Questions and answers on a minibinder for a DUF1934 domain-containing protein

The target is a DUF1934 domain-containing protein from Sporosarcina.
Target sequence: MGTQNSAVPVKIKLKSAIQHPGQETDVYELETEGTIVEKAGNRYLHYEEEQNRELIKTMIKLNPDDALVMRTGAIRMRLPLELNGRRTGTYANGPLAMDLLVVTKALSVKNEQTTGEFHVHYDMHSEQSLLGTYQLTIHYAEGTL
Starting binder: DKKKEILRKFAAKFLKKNNIKDPSKYKRIASIILIVFRKFVKYYFDDDDDDDDDDDNKLTVNQLLFSASQFYRNLLR

Here is the predicted structure of the unmutated complex.
């Protein structure tokens, strides 16, 4: 009937550095497992996190010019990341919904045969207020879970 | 003036609920609280009259605190 895309299992090491002017950098790190799915010439990284009983599923479109981070589950978030661009994203959790302005300063995707790296540096604003400056780096490697 | 008092009370409850004692985090928290408060000030003041039993659309302080706390946590990742 339908065609299933094969998901390639990966090990993931993620670091997110979040900076406000005049304050210490906050660092978030995650080591987990996920999958990469190839679809229509694009690769998509999928993984899940659970913190404070909140399950969040993340999908990342691994495109070096026009990436996308989507989160679903306990929250819903869409962050379009256009290299040297300004794009509108969204955030929602129950009654709270807002637009996010995403200003992407650097974006790269580096691939070897079985490993890769996704990196993005962006500013995120809501209602003209800077929420933070983010540097997200994800290393992923195909392999046994 | 009334908005300032409500905002101050909401901020105090937010800090207590999230056990935030480190002053270095207050600027980010203030930005989050203002964003959330602006989104919901319409409901809060428009519902300041008194018909609690019949308002299925009324947003409680606890729902606001939960949503603001969730937003804050997800800005740190």
């Amino acid at each position: 009937m339908g065609t299933q895309n094969s998901a390639v299992p990966v090990k993931i090491k993620l670091k997110s550095a979040i900076q406000h002017p005049g304050q210490e950098t906050d660092v978030y790190e995650l080591e987990t497992e996920g999958t990469i799915v190839e679809k229509a010439g694009n690769r998509y990284l999928h993984y899940e996190e659970e913190q404070n009983r909140e399950l969040i599923k993340t999908m990342i479109k691994l495109n070096p010019d026009d990436a996308l981070v989507m989160r679903t589950g306990a929250i819903r978030m869409r962050l379009p990341l256009e290299l040297n661009g300004r794009r509108t994203g969204t955030y929602a959790n129950g009654p709270l919904a807002m637009d996010l302005l995403v200003v992407t300063k650097a974006l790269s995707v580096k691939n070897e045969q079985t490993t890769g790296e996704f990196h993005v540096h962006y500013d995120m604003h809501s209602e003209q207020s800077l929420l933070g400056t983010y540097q997200l780096t994800i290393h992923y490697a195909e392999g046994t879970l | 003036d009334k908005k300032k008092e409500i905002l101050r009370k909401f901020a105090a409850k937010f800090l207590k609920k999230n056990n935030i004692k480190d002053p270095s985090k207050y600027k980010r928290i203030a930005s989050i609280i203002l964003i959330v408060f602006r989104k919901f000030v319409k409901y809060y003041f428009d519902d300041d009259d008194d018909d609690d039993d019949d308002d299925d659309n009324k947003l409680t302080v606890n729902q606001l605190l939960f949503s603001a706390s969730q937003f804050y946590r997800n800005l740190l990742r």
The structures here are computer models and the binding effects are predictions scored from those modelled interfaces; nothing was measured.

The starting binder is the first template. On its helix 2, Lys39 packs on target Met98; on helix 3, Asn74 packs on target Ile75. Please excuse the basic question, but what does mutating Lys39 to Asn and Asn74 to Met together do to predicted affinity for the target?

It raises it, and this candidate becomes the template. Asn39 keeps Met98 and its backbone hydrogen-bonds with the backbone of Ala97. Met74 reaches Arg71, Ile75, Met77 and Tyr91, a largely greasy patch that probably suits it better than Asn, though the pair's gain cannot be divided.

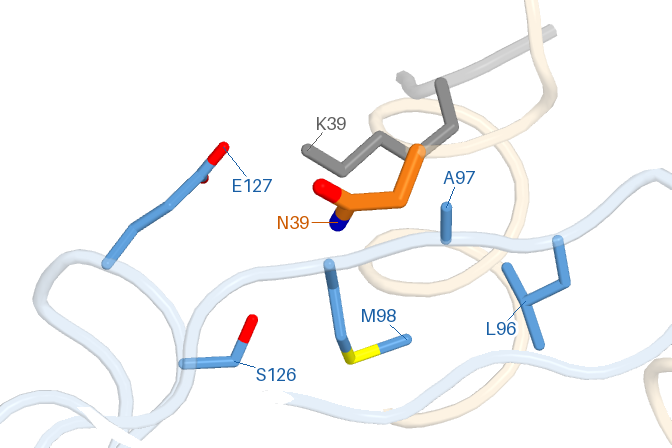
Lys39 to Asn, with the old side chain in gray, the new one in orange and target residues Leu96, Ala97, Met98, Ser126 and Glu127 in blue. Only one of the repeated predictions is pictured each time, with dashes for its possible hydrogen bonds; the discussion ignores those that don't recur across predictions.

In the template, helix 2 residue Arg28 hydrogen-bonds to target His20 and packs on His20 and Gln23, while Phe40 packs on Pro95 and Leu96. Does the double mutation Arg28 to Ser and Phe40 to Ile hurt the binder's predicted binding?

Yes, the model expects weaker binding, so the template stays. Ser28 packs only on Pro21, and Ile40 has no steady contact. Both new side chains are smaller and probably cover less of the target, but the two effects cannot be separated.

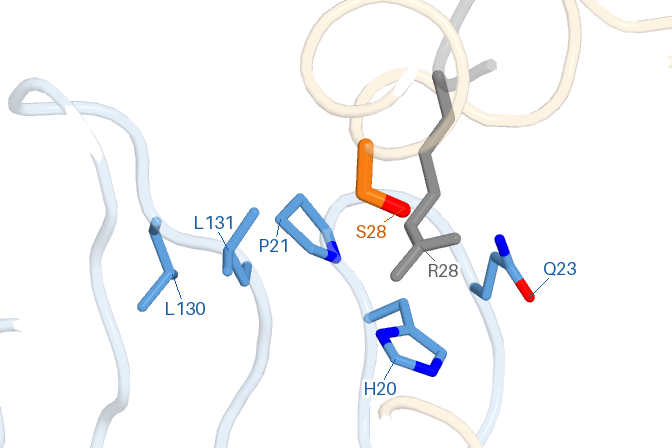
Arg28 to Ser, with the old binder laid onto the new pose, beside target residues His20, Pro21, Gln23, Leu130 and Leu131.

On helix 3, Gln70 hydrogen-bonds to target Glu54, Asn93 and the backbone of Ala74, and Arg73 forms a salt bridge with Glu54 and packs on Asn52. Would Gln70 to Lys with Arg73 to His strengthen how the binder is predicted to grip the target?

No, predicted binding stays roughly where it was, and the template is kept. Lys70 now forms the salt bridge with Glu54 and still bonds to the Ala74 backbone, while His73 packs on Gln51. One positive partner for Glu54 has replaced another, which may be why little changes.

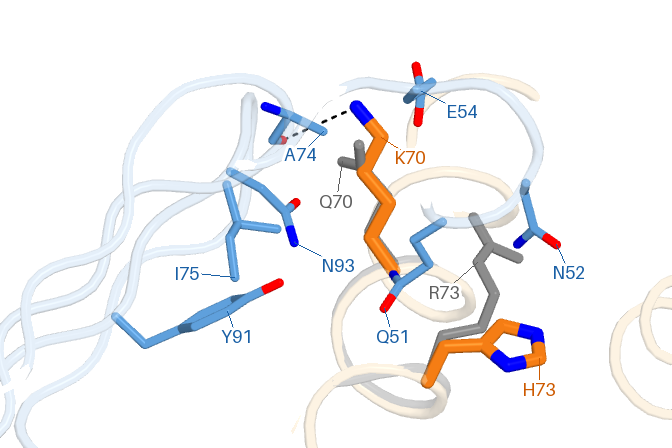
Gln70 to Lys and Arg73 to His, beside target residues Gln51, Asn52, Glu54, Ala74, Ile75, Tyr91 and Asn93.

Arg77, the binder's last residue, forms a salt bridge with target Glu49, hydrogen-bonds to Gln51, packs on Tyr28 and Gln51, and uses its backbone to bond to Ser16. Please excuse another basic question, but what does Arg77 to Leu do to predicted affinity?

It reduces it sharply, and the template is unchanged. Leu77 lands elsewhere, packing on Arg71 and Leu136, and Arg73 loses its salt bridge with Glu54. Leucine has no charge to offer Glu49, which probably accounts for part of the drop.

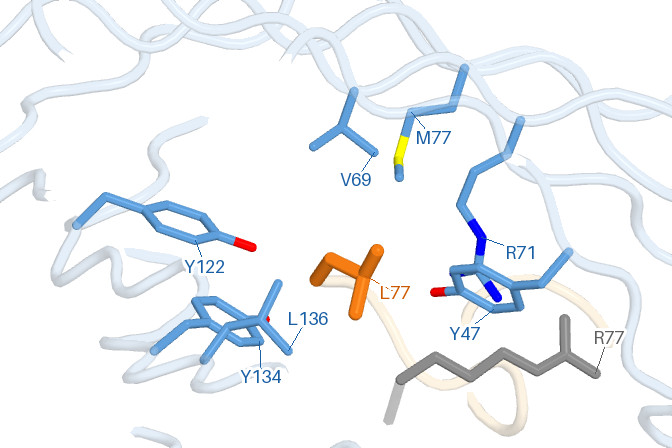
Arg77 to Leu, with the old binder laid onto the new pose, beside target residues Tyr47, Val69, Arg71, Met77, Tyr122, Tyr134 and Leu136.

Phe40 packs on target Pro95 and Leu96. Leu75, on helix 3, packs on Leu131 and its backbone hydrogen-bonds to His20 and Tyr134. Does mutating Phe40 to Ile and Leu75 to Trp hurt the binder's predicted binding?

Yes, by a wide margin in the model, so the template stays. Ile40 keeps both its contacts here, but Trp75 loses the backbone bonds and Leu131, only grazing Ile18, Met124 and Tyr134. Tryptophan may be too large for this spot, though the pair does not prove it.

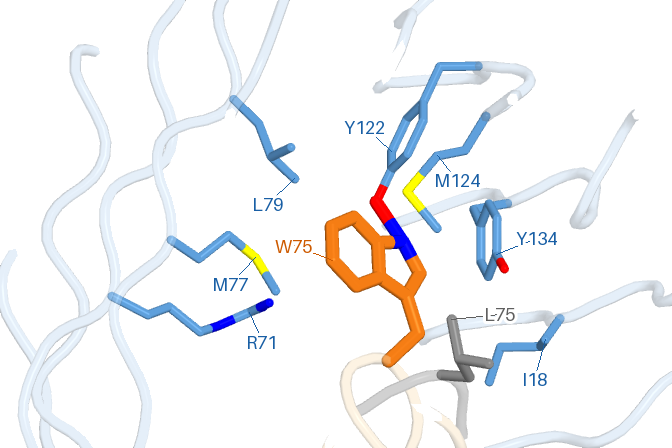
Leu75 to Trp, beside target residues Ile18, Arg71, Met77, Leu79, Tyr122, Met124 and Tyr134.

Asn39 pairs backbone to backbone with target Ala97 and packs on Met98; Leu64, on helix 3, packs on Pro95. Would Asn39 to Phe with Leu64 to Phe strengthen the predicted grip?

No, the grip is predicted to be far weaker, and the template holds. Phe39 packs on Leu96 and gives up the Ala97 bond, while Phe64 still meets Pro95. Neighboring Phe40 loses both Pro95 and Leu96, perhaps because the added bulk crowds it out; the share of each mutation is unknown.

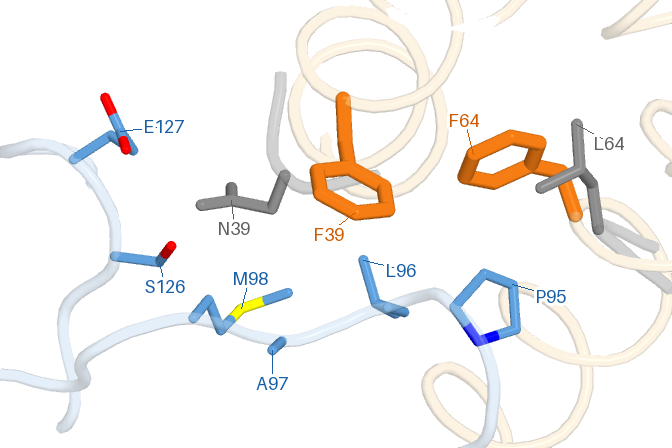
Asn39 to Phe and Leu64 to Phe, beside target residues Pro95, Leu96, Ala97, Met98, Ser126 and Glu127.

Ser67, on helix 3, hydrogen-bonds to target Asn93 through both backbone and side chain, and packs on Pro95. What, to ask it simply, does Ser67 to Arg do to predicted affinity?

It lowers it, and the template remains. Arg67 keeps some of the bonding to Asn93 and packs on Leu96, but loses Pro95; Phe40 loses Pro95 too. A long, charged side chain probably sits less well than a small serine beside these nonpolar residues.

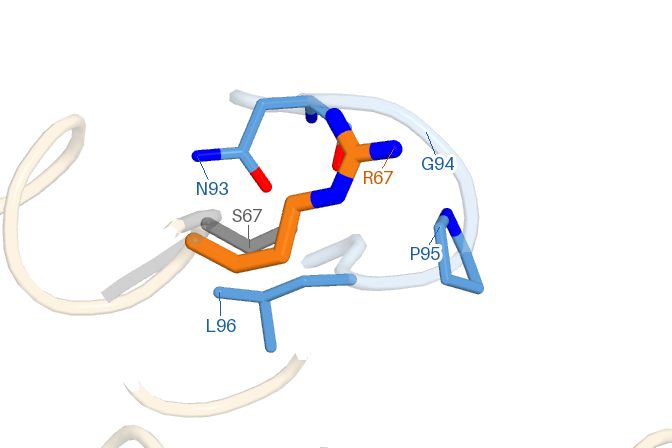
Ser67 to Arg, beside target residues Asn93, Gly94, Pro95 and Leu96.

Ser24, near the start of helix 2, lightly touches target Gln23. Does Ser24 to Asp hurt predicted binding?

Yes, and the predicted loss is large, so the template stands. Yet Asp24 gains a backbone hydrogen bond to Gln23, and the only listed loss is Asn39's packing on Met98. These contacts do not explain so big a drop.

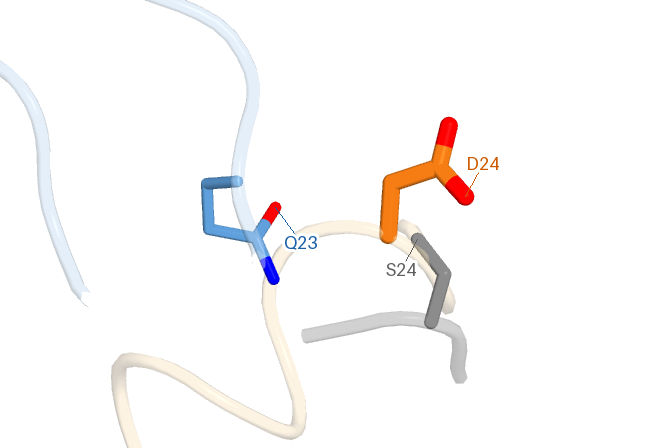
Ser24 to Asp, beside target residue Gln23.

Arg28 still hydrogen-bonds to target His20 and packs on His20 and Gln23. Would Arg28 to Trp strengthen how the binder is predicted to hold the target?

Yes, the modelled binding improves, and this candidate is the new template. Trp28 packs on His20 and Pro21, and its side chain hydrogen-bonds to the backbone of Leu131. A broad aromatic side chain likely suits the histidine and proline, enough to outweigh the lost Arg73 salt bridge with Glu54.

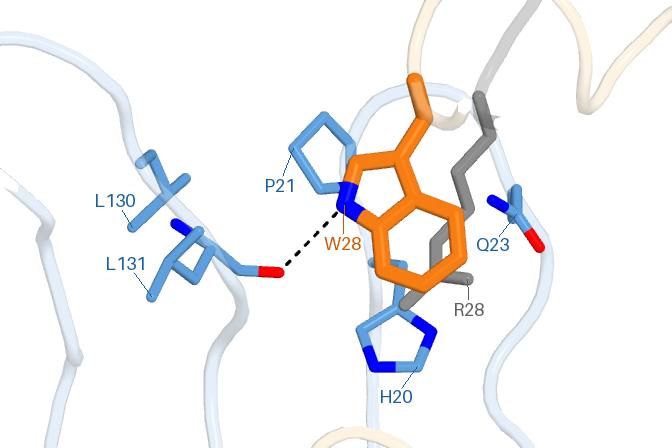
Arg28 to Trp, beside target residues His20, Pro21, Gln23, Leu130 and Leu131.

In this template Ser24 has no steady contact, while Tyr43, on helix 2, packs on target Pro95. What do Ser24 to Lys and Tyr43 to Asn together do to predicted affinity?

They leave it about the same, so the template is kept. Lys24 brushes Gln23, and Asn43 has no steady contact. The lost Pro95 packing may matter little, or the two mutations may offset each other.

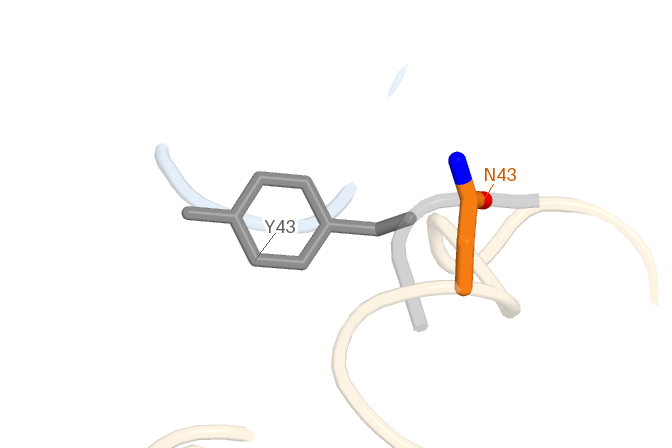
Tyr43 to Asn, with the old binder laid onto the new pose and no target residue close enough to be drawn.

Leu75 packs on target Leu131, with backbone hydrogen bonds to His20 and Tyr134; its neighbor Leu76 lightly touches Ile18, His20 and Tyr28. Does changing Leu75 to Phe and Leu76 to Met hurt predicted binding?

Yes, the model forecasts a large loss, and the template stays. Phe75 packs on Met124 and Tyr134 but loses the backbone bonds and Leu131, and Met76 only brushes Ile18 and Asp26. Phenylalanine's extra size may disturb this stretch, although the mutations came as a pair.

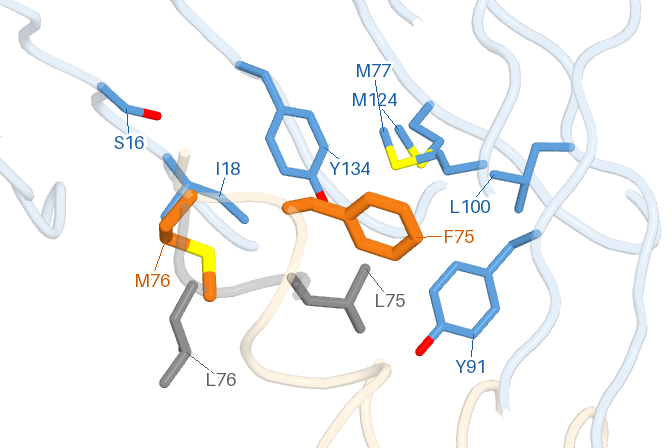
Leu75 to Phe and Leu76 to Met, beside target residues Ser16, Ile18, Met77, Tyr91, Leu100, Met124 and Tyr134.

Tyr43 packs on target Pro95. Would Tyr43 to Asn, alone this time, strengthen the predicted grip?

No, predicted binding barely moves, and the template is retained. Asn43 has no steady contact, while Arg73 regains its salt bridge with Glu54. The tyrosine's packing seems to add little, or the regained bridge makes up for it.

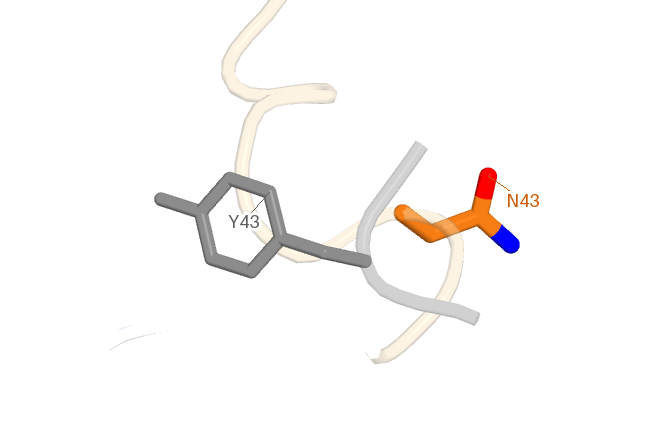
Tyr43 to Asn as a single mutation, with the old binder laid onto the new pose and no target residue close enough to be drawn.

Ser31, on helix 2, has no steady contact with the target. What does Ser31 to Met do to predicted affinity?

It leaves it essentially alone, so the template does not change. Met31 packs on target Ser129 and Leu131, but Phe66 loses its packing on Glu54. The gain and the loss may cancel.

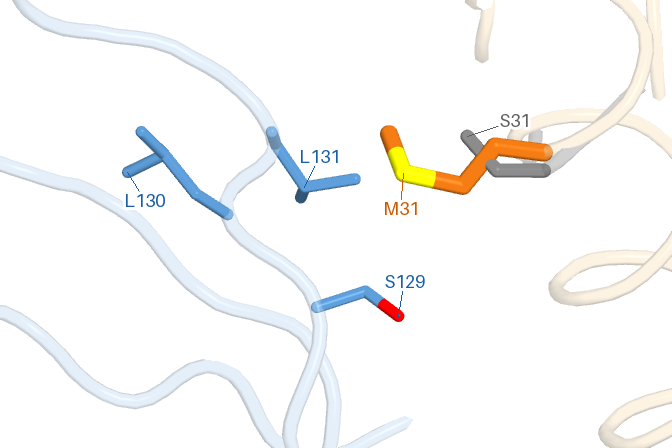
Ser31 to Met, beside target residues Ser129, Leu130 and Leu131.

Met74 packs on target Ile75, Met77, Tyr91 and Met124, and Leu76 lightly touches Ile18, His20 and Tyr28. Does the pair Met74 to Lys and Leu76 to Met hurt predicted binding?

Yes, binding is predicted to weaken, and the template stays. Lys74 still packs on Ile75, Met77 and Tyr91, but sits near Arg71, where like charges probably repel. Met76 packs on His20, and its own effect is not isolated.

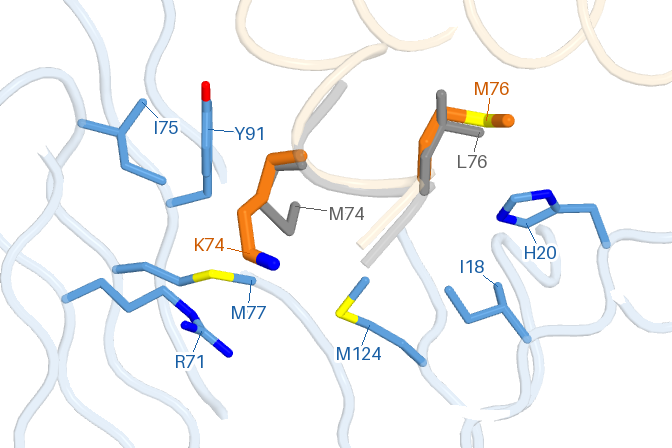
Met74 to Lys and Leu76 to Met, beside target residues Ile18, His20, Arg71, Ile75, Met77, Tyr91 and Met124.

Gln70 hydrogen-bonds to target Glu54, Asn93 and the Ala74 backbone; Leu75 packs on Leu131 and makes its two backbone bonds. Would Gln70 to Asp with Leu75 to Ile strengthen the predicted grip?

No, it is predicted to weaken it, so the template holds. Asp70 loses those bonds and sits near Glu54, where two negative charges probably repel. Ile75 keeps its backbone bonds but trades Leu131 for His20 and Met124; its share of the loss is unclear.

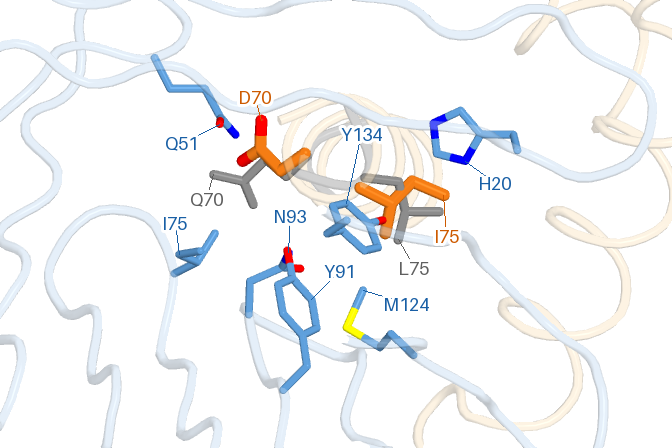
Leu75 to Ile and Gln70 to Asp, beside target residues His20, Gln51, Ile75, Tyr91, Asn93, Met124 and Tyr134.

Lys27, on helix 2, has no steady contact with the target. What does reversing its charge, Lys27 to Glu, do to predicted affinity?

Very little, and the template is unchanged. Glu27 has no steady contact either, which fits a position that plays no direct part in the interface.

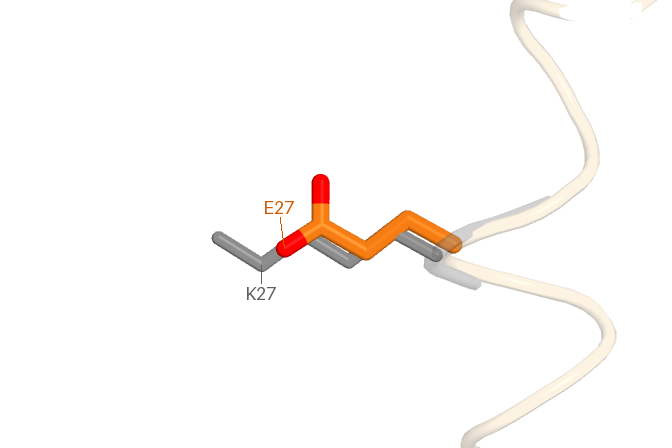
Lys27 to Glu, with no target residue close enough to be drawn.

The best design overall is therefore the template carrying Trp28, Asn39 and Met74, predicted to bind far better than the starting binder.
Final binder: DKKKEILRKFAAKFLKKNNIKDPSKYKWIASIILIVFRNFVKYYFDDDDDDDDDDDNKLTVNQLLFSASQFYRMLLR

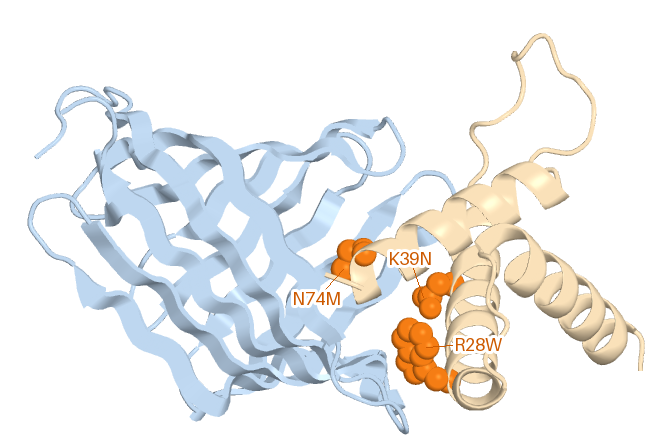
The whole final complex, with the target in pale blue, the binder in pale orange and the side chains that differ from the start as orange spheres.

What does this target want from a binder? On helix 2, the predictions favor a broad aromatic at position 28, where Trp beats Arg against His20 and Pro21. Asn39 beside Ala97 and Met98, and Phe40 on Pro95 and Leu96, belong to the best design; Phe39 and Ile40 appear only in losing pairs, so the case against them is suggestive.

On helix 3, a small serine at 67 is favored over Arg. Position 70 needs a side chain that can partner Glu54: Gln serves, Lys is tolerated alongside His73, and Asp looks risky. Position 74 appears to want a greasy side chain such as Met, away from Arg71's charge. Leu75 is the safest choice, since Trp, Phe and Ile all fall in losing pairs. Arg77 should stay to meet Glu49.

Asp24 is best avoided, even though its contacts do not say why. Positions 27, 31 and 43 tolerate the single mutations tried, so they offer freedom but, so far, no predicted gain.